Residue replacements in a minibinder against stringent starvation protein B

Target, stringent starvation protein B from Rhodospirillales (possibly a single domain): MPRQSLPYEQWLDEGLRGVIRRALSYAAEHGLPGQHHFYISFATAAADVEVPPEVRARYPSEMTIVLQHQFWDLVVEEDAFAVTLKFQGRSNRLKVPFAAVTAFGDPSVNFGLQLRTALRQRDADARNLAEEAATPSAEDGGTTAKAAAAGGKAQPAGQVIALDTFRKK

Starting binder, 75 residues: SLKKLFKKIFLSLQESKKNGDEGIINDSEAIKELIDLLSKGKIKGYSEIFKFIFDDYEKTEEQFDEYFEKFEKKQ

Modelled complex:
């Protein structure tokens, strides 16, 4: 494999996701011990994140959830976790890939993790959304080439829909 | 400042308790800044402030200001 440099930062993030997965697995099996509570930030625009449409409309790029007193049906899979939380007057089922997690913290024991490559990807996605909102021309979107705007294989399939969902809802 | 950060988190948590929004914090940026500081070891000696902030009992902004003033004098 002809790499220009070894991707240590990416490998570190992968290892740190293992710590997060282990903490969540413990909570799913045993509950939270003592005064432990988790703050988990994730990029809602990331691939395979599942949140209700109303939640995505309010938190289109990132949100932070709290696992402390009122969470249910925490399920931890190899690559994702799912949990039910009560907010906005309803139960909300979320499924979050570990790859989408940008930060994890447990202030009860002064513990915190930042996932550097995930944070960079979130920042890049936020910049792209801002540029798309500011750009008046559909010139590139007119070809498609419209892969960026709406075309089938487009990573941006959600971008066009997200803008309309964000605004039209 | 650390006081501003802790106060933002405190007020956000009090609002969530009042509104029944237990599963989310509406000031994501403040929490992420806290986590960043925790991950870098830059918040040493603040365990008591965390107990105050994350207590289950509702507290007022004035109670936070009074508590934090006393806390700073001990630092």
């Amino acid at each position: 494999m002809p790499r220009q440099s070894l991707p240590y930062e990416q490998w570190l993030d992968e290892g740190l996701r293992g710590v997060i997965r282990r903490a969540l697995s413990y909570a799913a099996e045993h509950g939270l011990p003592g005064q432990h509570h988790f703050y988990i930030s994730f990029a809602t625009a990331a691939a395979d994140v599942e949140v209700p449409p109303e939640v995505r409309a309010r938190y289109p790029s990132e949100m932070t959830i709290v696992l402390q007193h009122q969470f249910w049906d925490l399920v931890v899979e190899e690559d994702a976790f799912a949990v039910t939380l009560k907010f906005q007057g309803r139960s909300n089922r979320l499924k979050v890939p570990f790859a989408a997690v940008t930060a994890f913290g447990d202030p009860s024991v002064n513990f915190g993790l930042q996932l550097r490559t995930a944070l960079r990807q979130r920042d890049a996605d936020a910049r792209n959304l801002a540029e798309e909102a500011a750009t008046p021309s559909a010139e590139d979107g007119g070809t498609t080439a419209k892969a960026a705007a709406a075309g089938g294989k487009a990573q941006p399939a959600g971008q066009v829909i997200a803008l309309d969902t964000f605004r039209k809802k | 400042s650390l006081k501003k950060l802790f106060k933002k988190i405190f007020l956000s948590l009090q609002e969530s308790k009042k509104n029944g929004d237990e599963g989310i914090i509406n000031d994501s940026e403040a929490i992420k800044e806290l986590i960043d500081l925790l991950s870098k070891g830059k918040i040493k000696g603040y365990s008591e402030i965390f107990k105050f902030i994350f207590d289950d009992y509702e507290k007022t902004e004035e109670q936070f200001d009074e508590y934090f003033e006393k806390f700073e004098k001990k630092q």

The site is a set of target strands and their flanking loops. Binder G23 and I25, in a loop, pair with the backbone of target V66 and T64. Binder helix 2 crosses target Y39, A103–G105 and G112, while helix 3 lies by target H37 and P107. All structures are modelled rather than measured, so every effect on binding is a prediction. Replacements always refer to the binder.

Trial 1 applies E22L and I31E to the starting design, and predicted binding is greatly reduced. Binder E22 had rested against target Q70, and binder I31 against target Y39 and T64. The variant cannot be placed reliably. Burying a carboxylate at position 31 is a plausible cost, although the replacements are not separated.

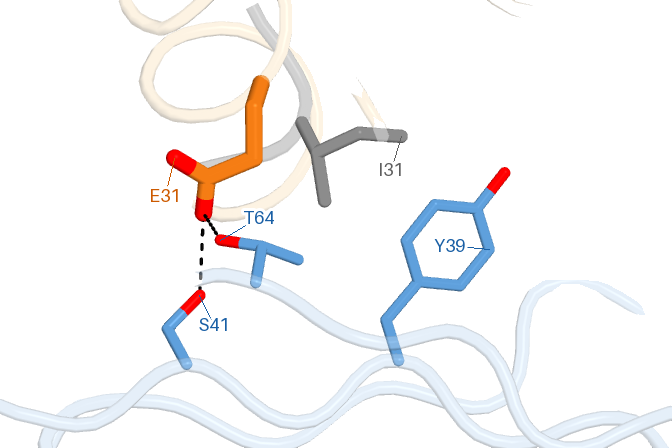
I31E, with the old side chain gray, the new one orange, and target Y39, S41 and T64 blue. Only one of the repeated predictions is pictured each time, with dashes for its possible hydrogen bonds; the text counts only contacts that most of the models share.

Trial 2, G23L with L38M, gives a poorer predicted binder. Originally binder G23 pairs with target V66, and binder L38 lies against target P107, N110 and F111. No dependable binding geometry emerges, so contacts cannot show which replacement is responsible.

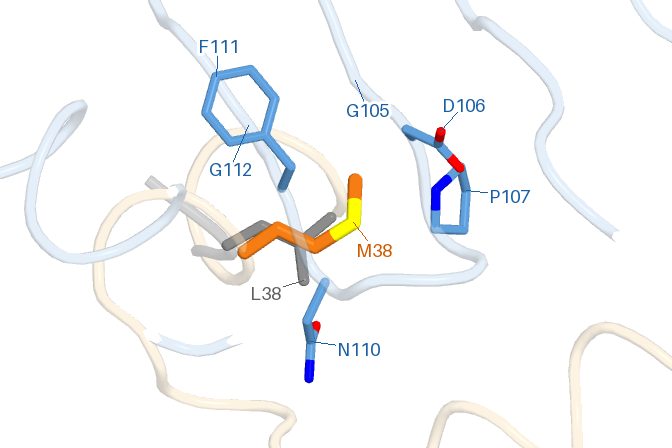
L38M beside target P107, N110, F111 and G112.

Trial 3 combines S39E and F54D, and the modelled interface improves greatly. In helix 2, serine touched only target G112; glutamate also reaches L113 and Q114, hydrogen bonding to the latter's backbone and side chain. In helix 3, aspartate trades aromatic packing for hydrogen bonds to target H37 and Y39, and its backbone bonds to target H69. Either carboxylate may help by satisfying polar groups. Both are carried forward.

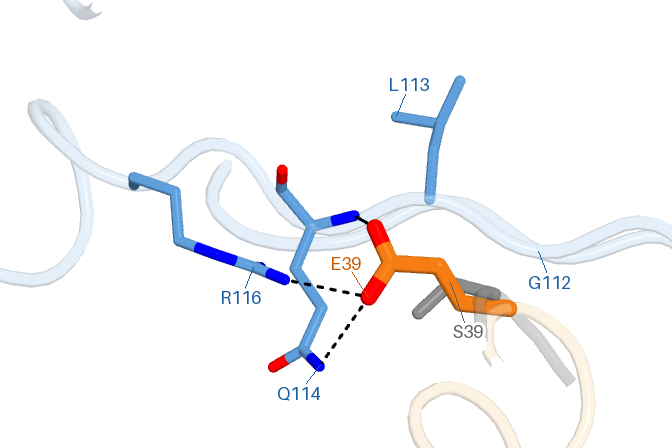
S39E beside target G112, L113, Q114 and R116.

Trial 4, I31H with L38K, is predicted to be deleterious relative to the best design so far. Histidine gains a hydrogen bond to target S41 but leaves T64, and lysine keeps target N110 while losing P107 and F111. The new polar contact apparently does not repay the nonpolar packing that helix 2 gives up.

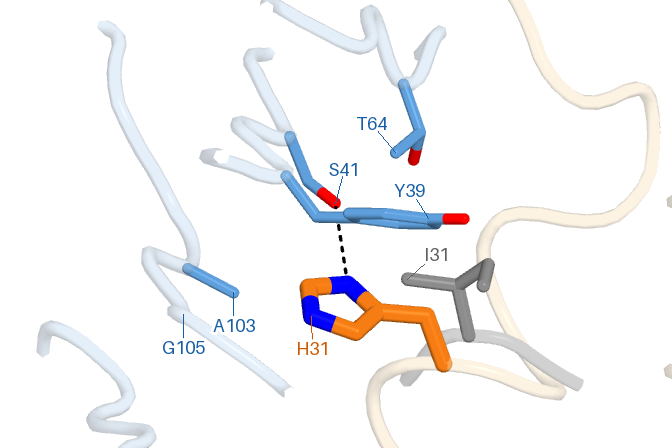
I31H among target Y39, S41 and T64.

Trial 5 introduces I9T, F50V and D54E; the design is much less likely to bind, by the model. Binder position 9, in helix 1, was already marginal, and binder V50 still meets target P107. The longer acid at 54 hydrogen bonds to target H37 and Q68 but no longer Y39, while binder D56 loses its bond to target H69. Side-chain reach may therefore matter, though the other replacements could also loosen the binder's core.

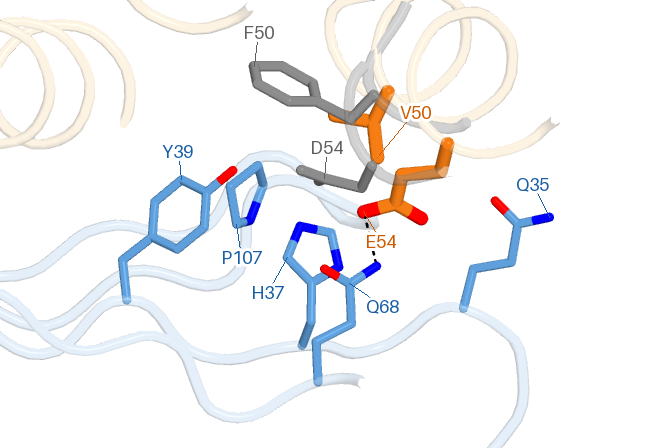
D54E and F50V near target H37, Y39, Q68 and P107.

In trial 6, D21A, E39D and D56T together reduce predicted binding. Alanine keeps target F87 but loses the bond to the Q88 backbone, the shorter aspartate no longer reaches target Q114, and threonine releases target H69. Binder D54 also exchanges its bonds with target H37 and Y39 for Q68 and H69. Any of these changes could contribute.

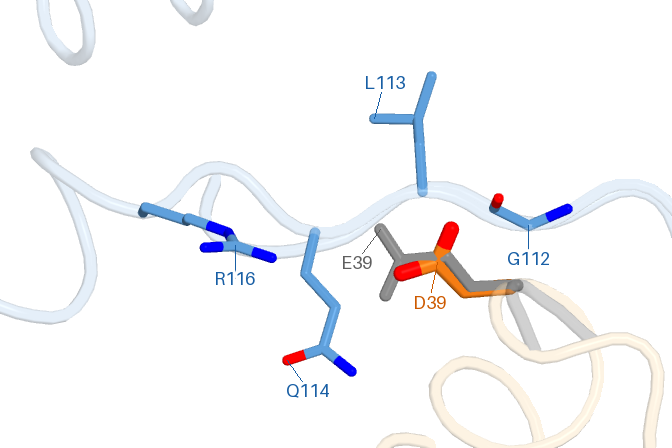
E39D beside target G112, L113 and Q114.

Trial 7 makes E22L, S28E and D56S, and the modelled interface deteriorates. Leucine lies against target Q70 and adds a backbone bond to K86, but serine 56 loses target H69. Binder position 28 gives up its hydrogen bond to target T64 and brings a negative charge near target E62, making repulsion a likely contributor.

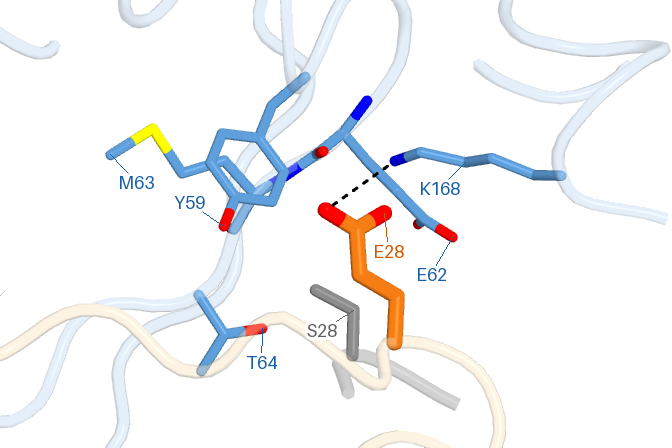
S28E near target E62, M63 and T64.

Trial 8, D55G with D56E, is predicted to be neutral and is not retained. Neither new loop residue holds a lasting target contact. Binder D56 had hydrogen bonded to target H69, so that bond appears dispensable and probably explains little of the preceding declines.

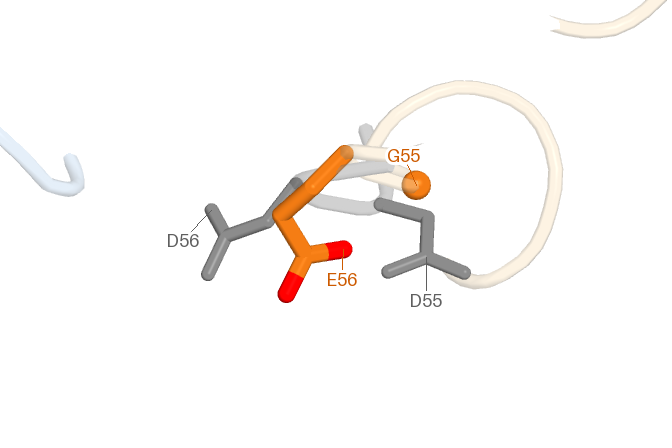
D56E and D55G, with the old binder laid onto the new pose and no target residue close enough to draw.

Trial 9 pairs E22N with L34N and yields a far poorer predicted binder. Binder E22 had hydrogen bonded to target Q70, and binder L34 had leaned on target Y39. The new complex is too uncertain to interpret, but a polar amide at 34 may weaken both helix 2 and its packing against the tyrosine.

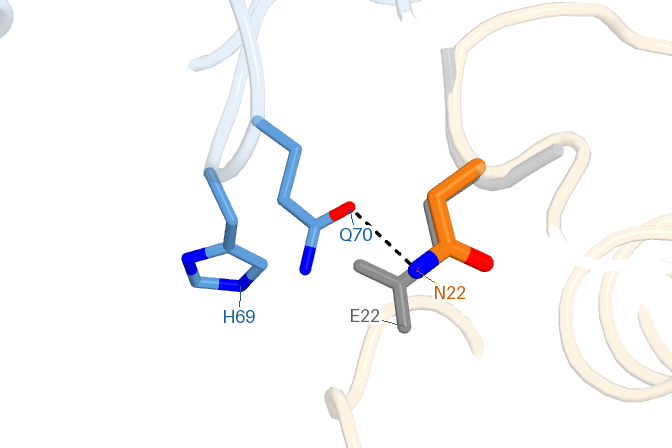
E22N beside target H69 and Q70.

Trial 10, comprising I24M, L34P and E39G, is predicted to be strongly deleterious. The former residues contacted target Y59, M63 and F87 (from position 24), Y39 (from 34) and G112–Q114 (from 39). The model finds no reliable arrangement for the variant. Proline and glycine both disfavor helices, so disruption of helix 2 is a reasonable inference.

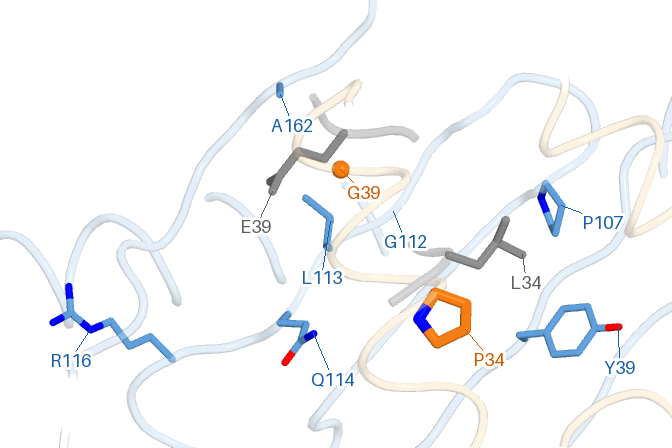
E39G and L34P near target Y39, P107, G112 and Q114.

Trial 11 combines G23Q and L38M, and predicted binding is improved. Glutamine preserves backbone pairing with target V66, adds packing against V66 and Q70, and hydrogen bonds to the Q70 backbone. Methionine keeps leucine's partners. Because L38M also appeared in trial 2, the contrast suggests that position 23 accommodates an amide better than leucine, although the backgrounds differ. Both replacements join the best design so far.

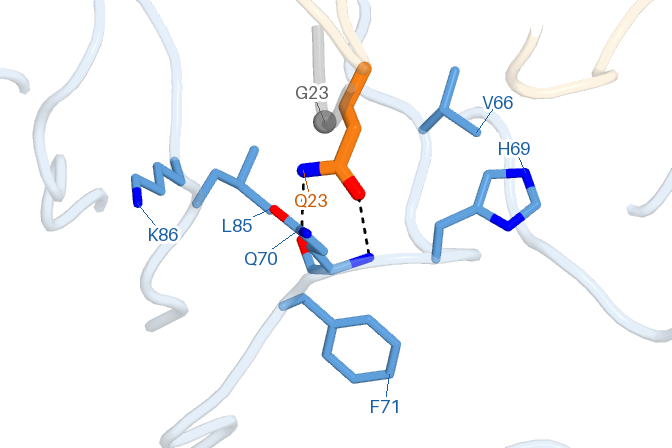
G23Q among target V66, Q70, L85 and K86.

With F50Y and D54F, trial 12 sharply reduces predicted binding. Tyrosine stays against target P107 and adds a hydrogen bond to N110, but leaves Y39. Phenylalanine contacts target Y39 and P107 yet cannot supply aspartate's hydrogen bonds to H37 and Y39. That loss is a likely cause, though the salt bridge from binder D21 to target R58 also disappears.

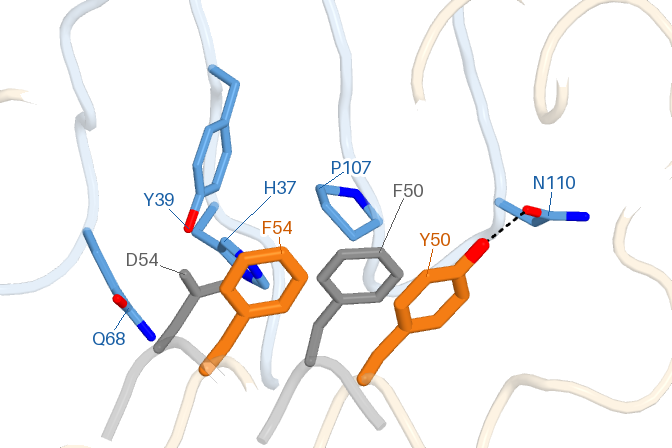
D54F and F50Y near target H37, Y39, P107 and N110.

Trial 13 introduces L13R, I31V and S47E, which together are predicted to be beneficial. Arginine extends from helix 1 onto target V66, which leucine only grazed. Valine retains target Y39 and T64, and glutamate widens the helix 3 contact from target S108 to V109 and N110. Binder S28 also gains a hydrogen bond to target T64, and binder K32 a salt bridge to target E62. Broader contact may explain the gain, with no single replacement isolated. All three are carried forward.

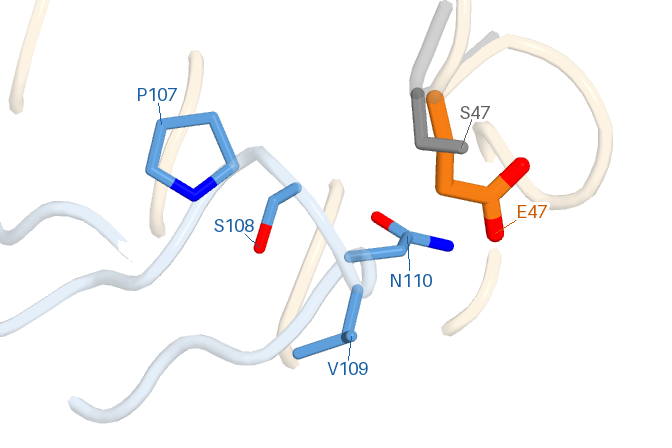
S47E beside target P107, S108, V109 and N110.

Trial 14, I24S with M38F, leaves predicted binding essentially unchanged and is not retained. Serine gives up target M63 but keeps F87 and hydrogen bonds to Y59, as binder N26 now does too. Phenylalanine meets the same target residues as methionine. Polar contacts may offset the packing lost at 24.

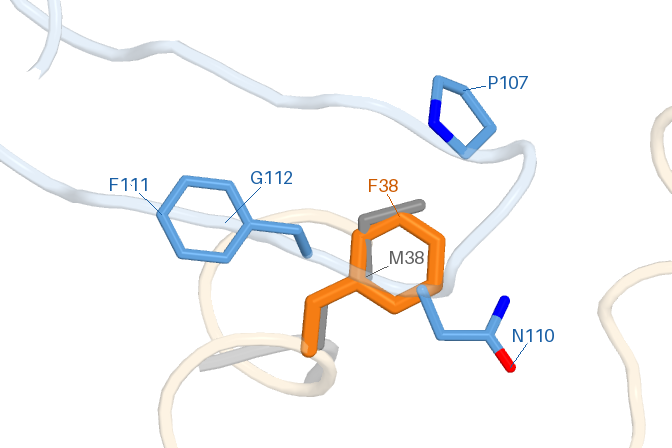
M38F beside target P107, N110, F111 and G112.

Trial 15 makes I53L and D54F, and the modelled interface deteriorates markedly. Binder position 53 loses only a glancing contact with target Y39. Phenylalanine lies against target Y39 and V66, without the hydrogen bonds to H37 and Y39, and binder R13 leaves target V66. The echo of trial 12 points to the missing aspartate.

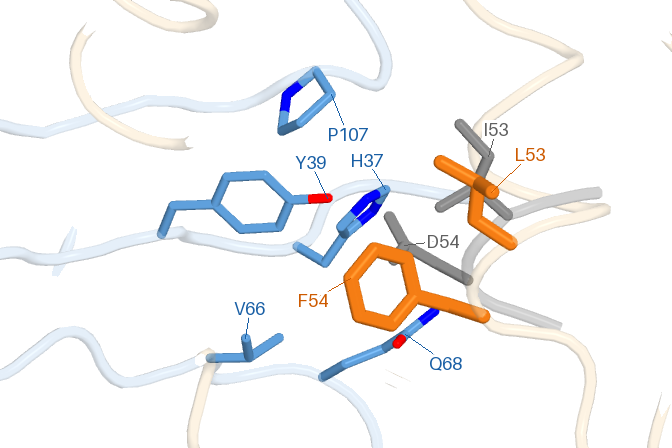
D54F and I53L near target H37, Y39 and V66.

Trial 16, I24Q with K32H, is about as likely to bind, by the model, as the best design so far, which stays in place. Glutamine hydrogen bonds to target Y59 and keeps F87, much as serine did. Histidine exchanges lysine's salt bridge with target E62 for hydrogen bonds to E62, Q114 and R122, and removes a like-charge approach to R122. These gains and losses seem to cancel.

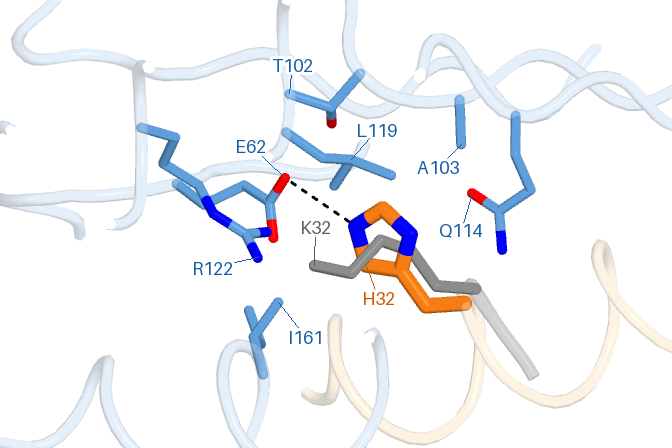
K32H among target E62, T102, Q114 and R122.

Trial 17 pairs E47S with D54L, giving a much poorer predicted binder. Serine only brushes the target's P107–N110 loop, and leucine touches target H37 without hydrogen bonding. The binder shifts, separating its R13 from target V66 and its I25 from target Y39. Weakening both helix 3 contacts may allow this movement.

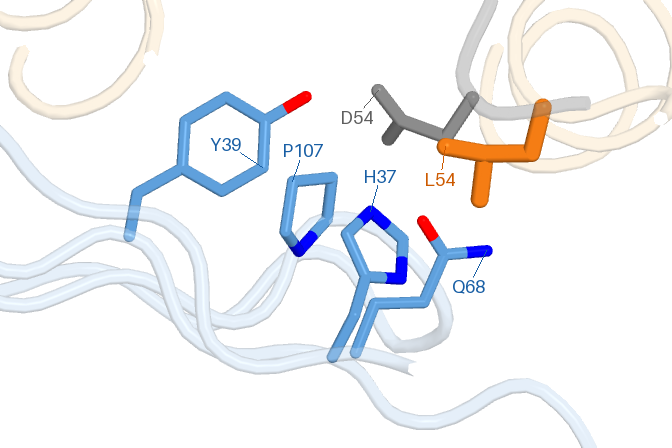
D54L near target H37, Y39, Q68 and P107.

The overall best is the trial 13 design, a far better predicted binder than the start, with a confidently modelled interface. It carries L13R, G23Q, I31V, L38M, S39E, S47E and F54D.

Final sequence: SLKKLFKKIFLSRQESKKNGDEQIINDSEAVKELIDLMEKGKIKGYEEIFKFIDDDYEKTEEQFDEYFEKFEKKQ

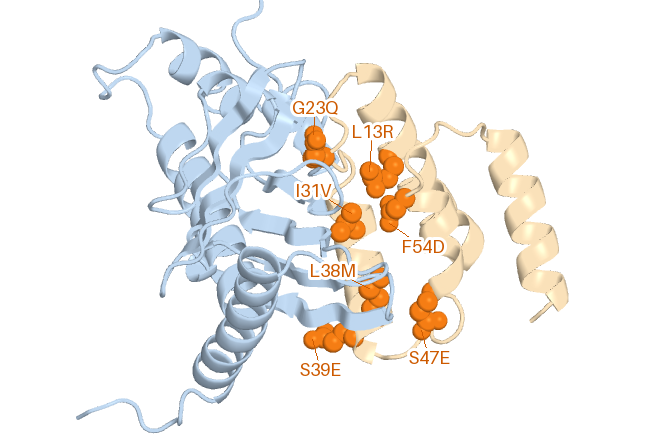
The final complex, with the target pale blue, the binder pale orange and side chains that differ from the start as orange spheres.

The predictions favor a nonpolar helix face bordered by well-placed polar groups. Binder I25, V31 and L34 cover target Y39, while binder I35 and M38 cover target A103–G105, P107 and N110–L113. In the binder loop, positions 23 and 25 pair with the target's T64–V66 strand, and glutamine at 23 also reaches target Q70. The most consistent preference is for aspartate at binder 54, hydrogen bonded to target H37 and Y39: every design that replaces it fares far worse in the model, although always alongside other replacements. Glutamates appear suited to binder 39 and 47, where they reach target Q114 and S108–N110 respectively.

Binder positions 24, 32, 55 and 56 seem more tolerant, and 38 accepts several large nonpolar residues. The predictions disfavor designs with polar or charged residues at binder 31, 34 or 38, helix breakers within helix 2, an acid at 28 beside target E62, or a longer or nonpolar side chain at 54.